# Sequence edits in a minibinder against an Acidihalobacter DUF2493 domain-containing protein

Target, the DUF2493 domain-containing protein: MKRVLVAGGTSDNAHSRVYHALYSVHERWSIGCVMHGGSSETDSLAQAWADQQGIPTEIYAAEWRRLGFAAGPARHGRIFDEGRPDLLVAFPGGRGTPDLVARARASGVPILDLRAARVG

Starting minibinder: MREILKVVRGIPDPKIRRKFLKKLKASPKSVEEVRAIIGEALRAVNSTIGDKLMDAYMDYEEEEEAKAQ

Computed backbone of the complex, before any changes:
Amino acid sequence: MKRVLVAGGTSDNAHSRVYHALYSVHERWSIGCVMHGGSSETDSLAQAWADQQGIPTEIYAAEWRRLGFAAGPARHGRIFDEGRPDLLVAFPGGRGTPDLVARARASGVPILDLRAARVG
Amino acid sequence: MREILKVVRGIPDPKIRRKFLKKLKASPKSVEEVRAIIGEALRAVNSTIGDKLMDAYMDYEEEEEAKAQ
């Protein structure tokens, strides 16, 4: 069972992209938990997909009131230190997505990088 | 700046909303001054609005950097 972190923003055809990718990952590796930030269109779609599948989710909200500008980086730290994803699936968009990709690389977490609109 | 104002107009608390609209609409400001206002606003809003505000601010900052080139 894989702990899958989803990251991304608003994009054309987000529903189709998110659902197809998550079905593909689930079919191959069995998703046991979907992790996300709770704010973007991508996050909402991943939540909806997980709900439809009966798969638990973990939402990592940023603590803007407590941390101000540090809340984004702190959220990403908690995701990797406490959430410990087994896979990052990165979709187009989102200002925080590049940092999550960088942290996944630094932590040795595999990445399914779907941010490029044109692959070939 | 347009997207920042859009987010601020969505703040539910009318005192907080008016405060930050006034600050952001005042005379022309540097990126540093806008950043200070955004920092204060982030500490006054819930997590969802904070995410939107931060995204809008980063768009604004990127646009201002592009103008400097």

All structures here are predicted, and every binding outcome is computed from them rather than measured.

Step 1. With E3K and M54N, predicted binding is improved over the starting design. Binder position 3, in helix 1, has no steady target contact as Glu or Lys. In helix 4, Met54 lies against the target's Trp64 and Phe69, whereas the smaller, polar Asn54 touches only Trp64. The contacts do not explain the gain, and neither edit can be credited alone. Both enter the working design.

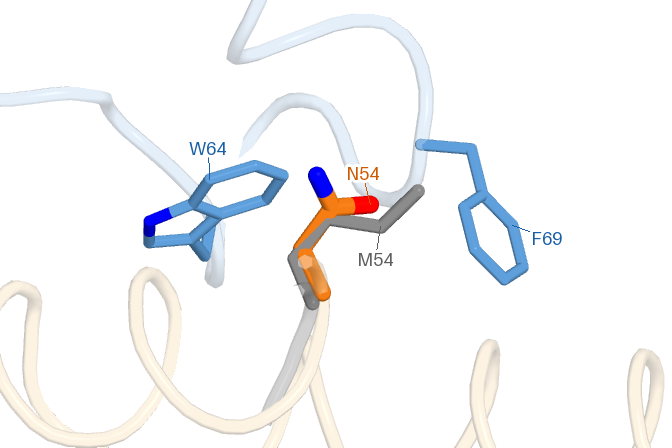
M54N beside target Trp64 and Phe69, with the old side chain in gray, the new one in orange and target residues in blue. Dashes in these pictures mark polar contacts in a single prediction; some don't hold up in repeat predictions, and the text doesn't count them.

Step 2. R35E, V45L, D51E and E62Y bring a large predicted loss and are discarded. The variant cannot be placed reliably on the target. In the working design, binder Asp51 hydrogen-bonds to target Ser39 and Trp64 and forms a salt bridge with Arg75, an arrangement the longer Glu may not fit. However, the other edits also alter contacting residues: Arg35 rests on target Phe69, the Val45 backbone bonds to target Arg65, and Glu62 pairs with target Arg95.

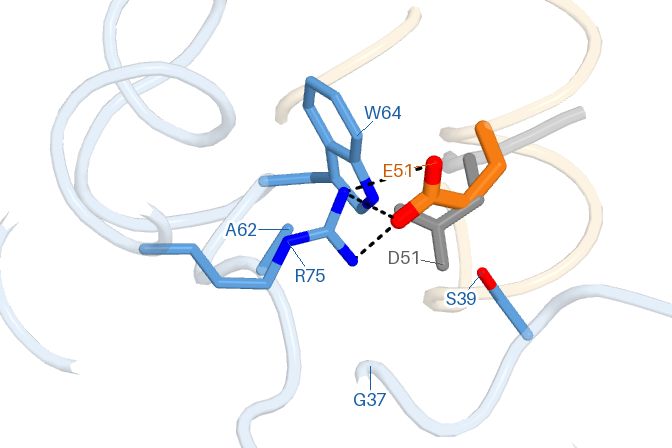
D51E with target Ser39, Trp64 and Arg75.

Step 3. E40Q and T48V give a predicted gain, and both are kept. Binder position 40, in helix 3, stays out of steady contact. In helix 4, Thr48 has no lasting partner, while Val48 grazes target Gly38 and Ser39. Swapping a hydroxyl for a methyl group may suit this loop surface, but the contact is light and E40Q could also contribute.

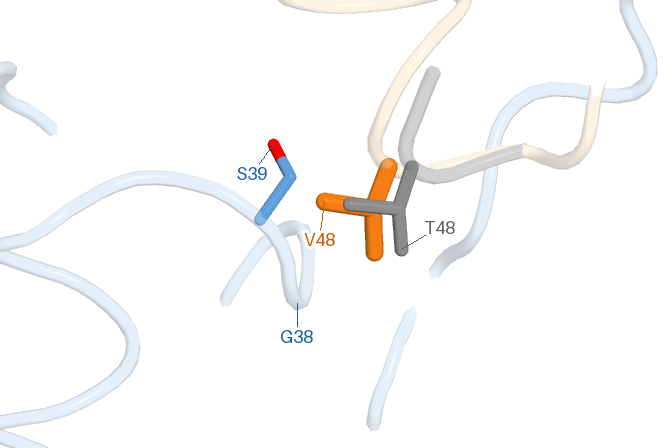
T48V next to target Gly38 and Ser39.

Step 4. After D51R, D55S, D59E and E62R, predicted binding is sharply reduced, so none is retained. No dependable model of the complex emerges. Binder Asp51 normally pairs with target Arg75, while binder Asp55, Asp59 and Glu62 gather around target Arg95. Reversing the charges at 51 and 62 plausibly turns attraction into repulsion.

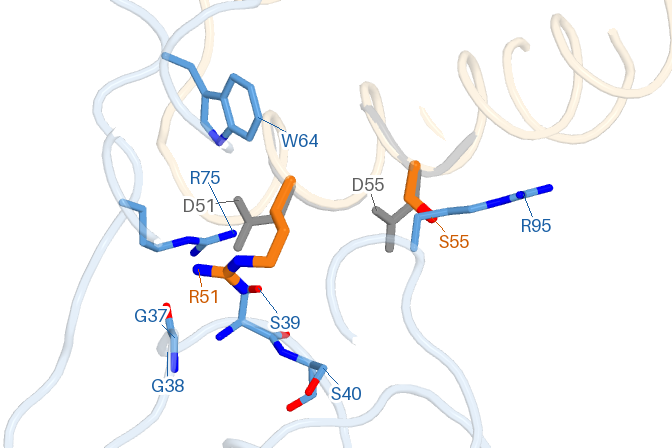
D51R and D55S, overlaid on the earlier design's pose, with target Ser39, Trp64, Arg75 and Arg95.

Step 5. R35K, N46S, S47N and M58E reduce predicted binding and are set aside. Binder Lys35 still meets target Phe69, and Glu58 adds a salt bridge to target Arg95. Binder Ser46 loses the faint touch that Asn made on target Trp64. Asn47 keeps the hydrogen bond to the target's Ala62 backbone, but its own backbone no longer bonds to Trp64. Losses around this tryptophan may outweigh the new charge pair.

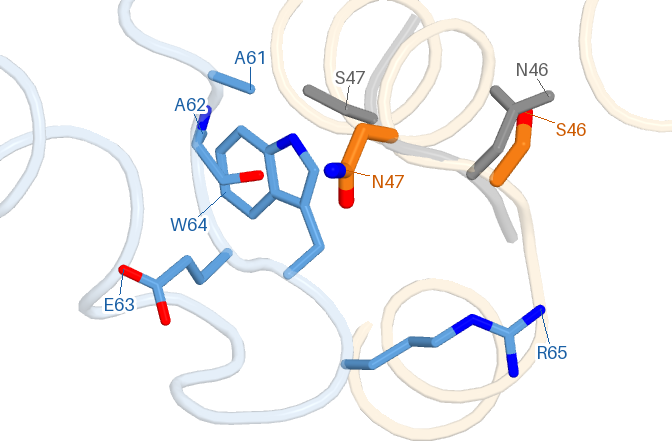
S47N and N46S beside target Ala62, Trp64 and Arg65.

Step 6. For R35Q, R43L, A44L and D51N, the predicted loss is large, and the working design stands. The binding mode becomes uncertain. Binder Asn51 resembles Asp in shape but lacks the charge to pair with target Arg75. Likewise, a Leu side chain cannot replace the hydrogen bond from binder Arg43 to the target's Arg66 backbone. Either could matter, as could the edits at 35 and 44.

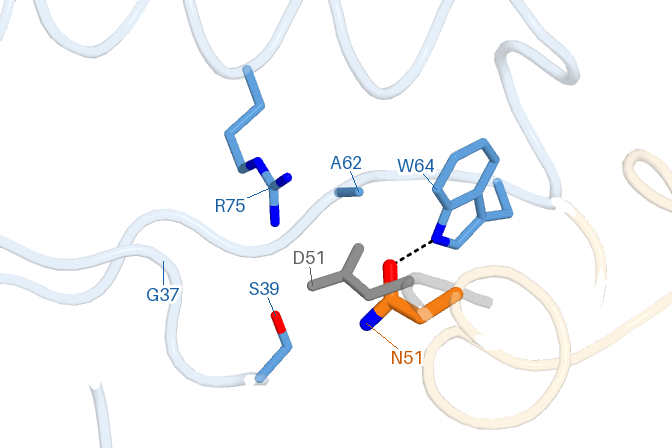
D51N among target Ser39, Trp64 and Arg75.

Step 7. R35K, S47D, D55E and M58E greatly reduce predicted binding and are dropped. Binder Asp47 leaves target Ala62, lying against Glu63 and bonding to the Trp64 and Arg65 backbone instead. Binder Glu55 loses touch with target Arg95, and Glu58 reaches it without forming a salt bridge. The unedited binder Asp51 also loses its hydrogen bond to target Ser39, suggesting that the disturbance spreads along helix 4.

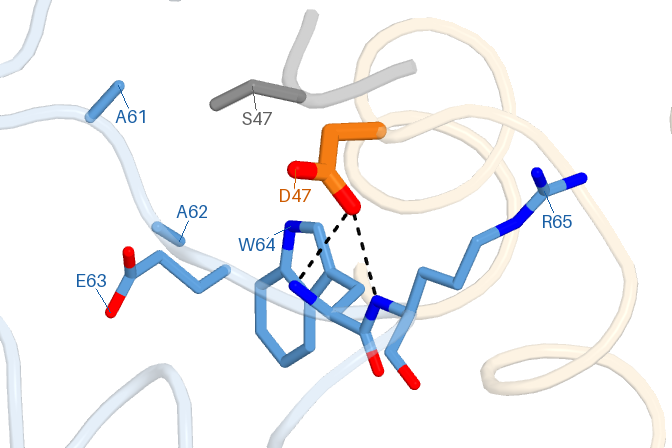
S47D along target Ala62, Glu63, Trp64 and Arg65.

Step 8. R43K, G50V, D51F and N54D produce a large predicted loss and are not adopted. The variant has no well-defined position on the target. Binder Phe51 cannot supply the polar bonds of Asp, and Val50 adds bulk where Gly lies close to target Trp64. Asp54 puts a charge beside the same ring. These possible causes cannot be separated.

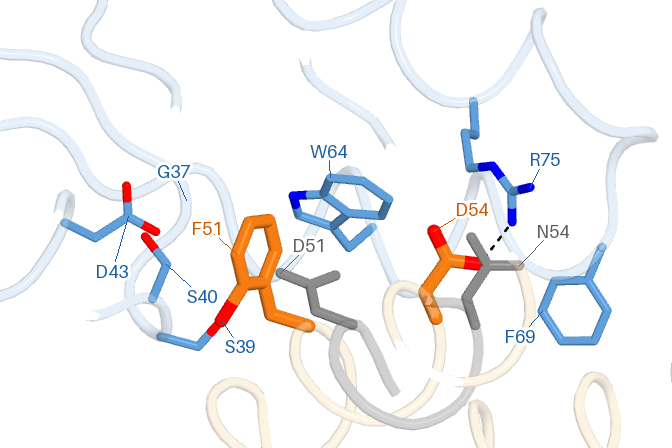
D51F and N54D with target Ser39, Trp64, Phe69 and Arg75.

Step 9. With only S47N and M58E, predicted binding is reduced, and neither is kept. As in step 5, binder Glu58 gains a salt bridge with target Arg95, while the backbone at 47 loses its hydrogen bond to target Trp64, although Asn47 touches that residue. Binder Arg43 also slips off target Gly68. The pair thus causes a loss without R35K or N46S, perhaps because the small Ser47 lets the backbones approach more closely.

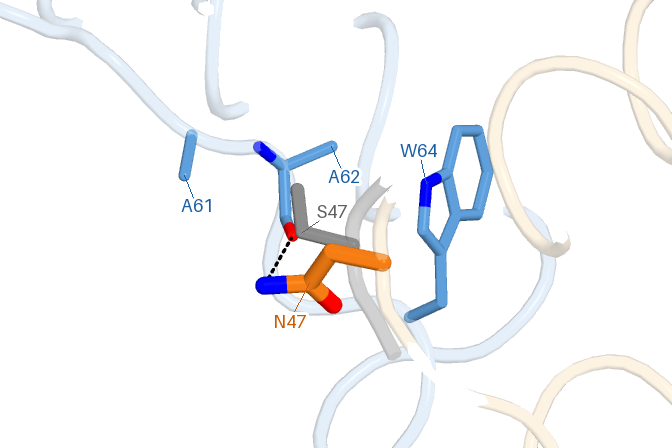
S47N near target Ala61, Ala62 and Trp64.

Step 10. L42V and D55N lower predicted binding substantially, and both are discarded. Binder Leu42, in helix 3, spans target Trp64 and Phe69, but the shorter Val touches Trp64 and Gly68 instead. Binder Asn55 still meets target Arg95, now without a complementary charge. The backbone bonds from binder Val45 to target Arg65 and from binder Ser47 to target Trp64 disappear, as does binder Tyr57's contact with Phe69. The edits may change how the whole binder sits.

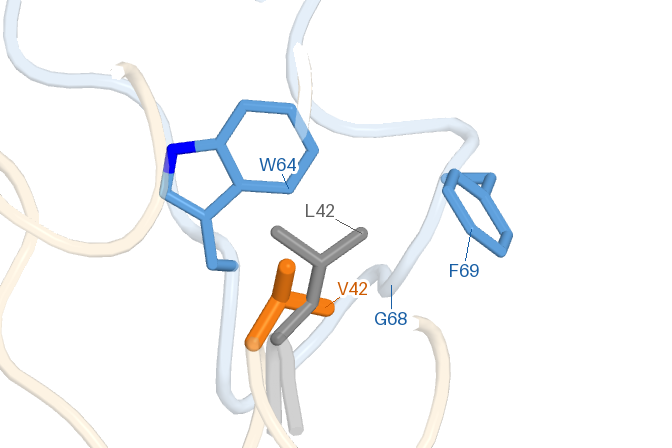
L42V against target Trp64, Gly68 and Phe69.

Step 11. R43K and Y57R leave predicted binding essentially unchanged, and the working design stays as it is. Binder Lys43 lies along target Arg65 and Gly68 but lacks the hydrogen bond that Arg made to the Arg66 backbone. Binder Arg57 rests on target Phe69 as Tyr did. Both positions appear to tolerate another long side chain, unless the two effects cancel.

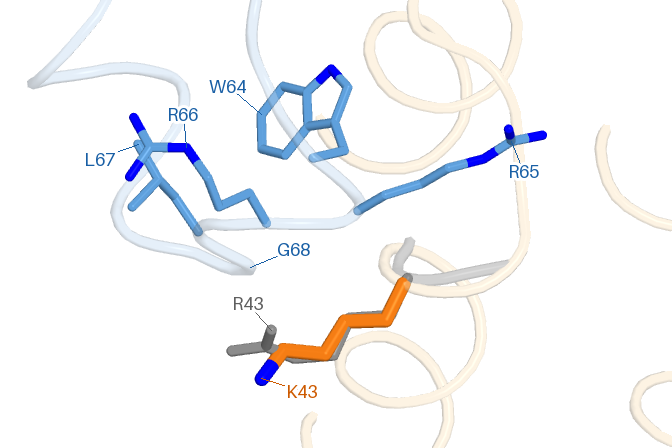
R43K alongside target Arg65, Arg66 and Gly68.

Step 12. L42K and E62S lead to a large predicted loss and are left out. The prediction settles on no trustworthy arrangement. Binder Lys42 would bring a charge to the site where Leu covers target Trp64 and Phe69, and binder Ser62 cannot form a salt bridge with target Arg95. Either change could be responsible.

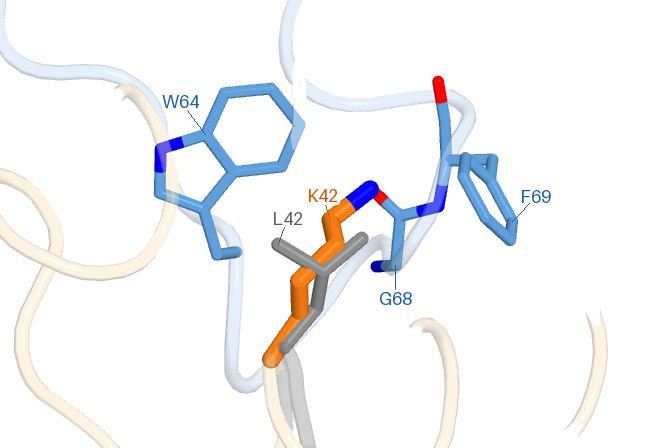
L42K, overlaid on the earlier design's pose, with target Trp64, Gly68 and Phe69.

Step 13. Under N46I and D55I, predicted binding is strongly reduced, so neither goes forward. In the binder's loop, Ile46 brushes target Arg65 but no longer Trp64. Binder Ile55 loses the contact that Asp made with target Arg95. Together with steps 4, 7 and 10, this suggests that position 55 suits a short acidic side chain, although it is never edited alone in those steps or here.

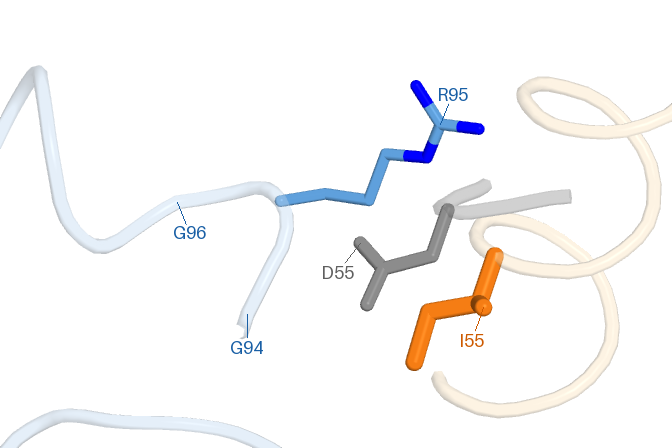
D55I near target Gly94, Arg95 and Gly96.

Step 14. R43K and N54F cause a large predicted loss and are dropped. Binder Lys43 behaves as in step 11, where it is tolerated, which points tentatively to N54F. Yet binder Phe54 touches both target Trp64 and Phe69, as the original Met did, so the contacts alone do not explain the loss. A bulky side chain here may keep the rest of the interface from settling.

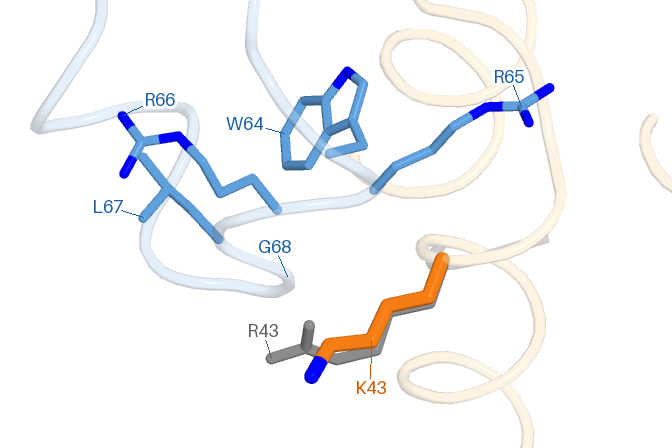
R43K with target Trp64, Arg65, Arg66 and Gly68.

Step 15. K22R, A44K, Y57L and E62D improve predicted binding, and all join the working design. Binder Leu57 preserves the contact with target Phe69, and the shorter Asp62 preserves the salt bridge with target Arg95. Binder Lys44, like Ala, only skims target Arg65, while position 22 in helix 2 makes no steady contact. Some packing is even lost, including binder Ile38 on Phe69. The contacts do not reveal the source of the gain.

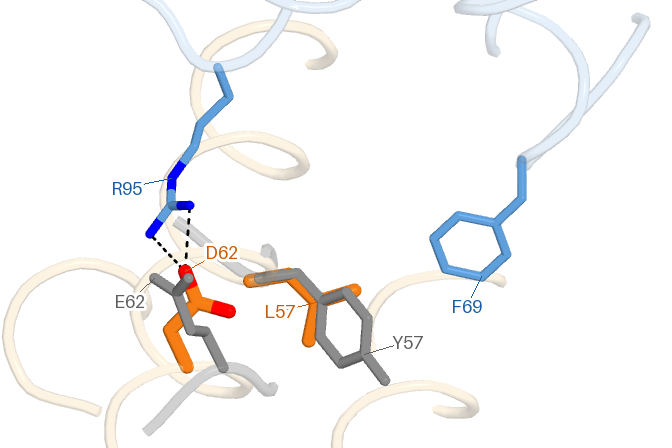
Y57L and E62D with target Phe69 and Arg95.

Step 16. With S47R and N54D, predicted binding is heavily reduced, and the working design is retained. The complex cannot be modelled with confidence. Binder Arg47 is probably too large for the place where Ser bonds to target Ala62 and Trp64. Binder Asp54 again sets a charge beside Trp64, as in step 8, and may share the blame.

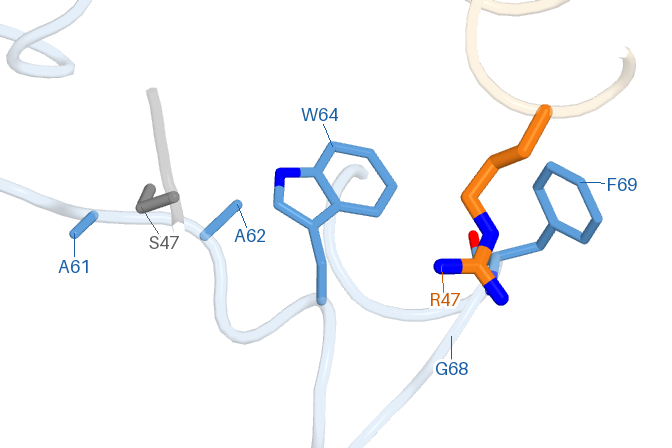
S47R, overlaid on the earlier design's pose, with target Ala61, Ala62 and Trp64.

The best design overall comes from step 15 and carries E3K, K22R, E40Q, A44K, T48V, M54N, Y57L and E62D. Its interface is modelled with confidence, and its predicted binding is greatly improved over the start.

Final minibinder: MRKILKVVRGIPDPKIRRKFLRKLKASPKSVEEVRAIIGQALRKVNSVIGDKLNDALMDYEDEEEAKAQ

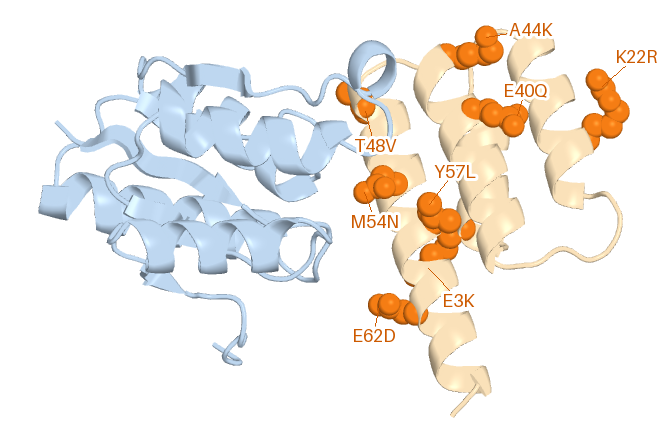
The whole final complex, with the target in pale blue, the binder in pale orange and side chains that differ from the start as orange spheres.

The predictions favor a binder that covers the target's Trp64 and Phe69, hydrogen-bonds to the neighboring backbone, and offers acidic groups to Arg75 and Arg95. Because the edits come in groups, preferences at single positions are inferences.

At the aromatic pair, the favored binder residues are hydrophobic Leu42 across both rings, compact Asn54 against Trp64, and Arg35 and Leu57 against Phe69, with some latitude at 57. Along the target segment from Ala62 to Arg66, hydrogen bonds come from the binder's small Ser47, the Val45 backbone and Arg43, where Lys appears tolerable.

Binder Asp51 links target Ser39, Trp64 and Arg75, and every variant replacing it loses a reliable modelled pose. Nearby, nonpolar binder Val48 rests on Ser39. Target Arg95 is best met by binder Asp55, Met58, Asp59 and an acidic residue at 62.

The predictions argue against replacing binder Asp51 or Asp55, removing the charge at 62, enlarging Ser47, shortening or charging Leu42, and placing Phe or Asp at 54. An added salt bridge or aromatic contact does not by itself ensure a predicted gain.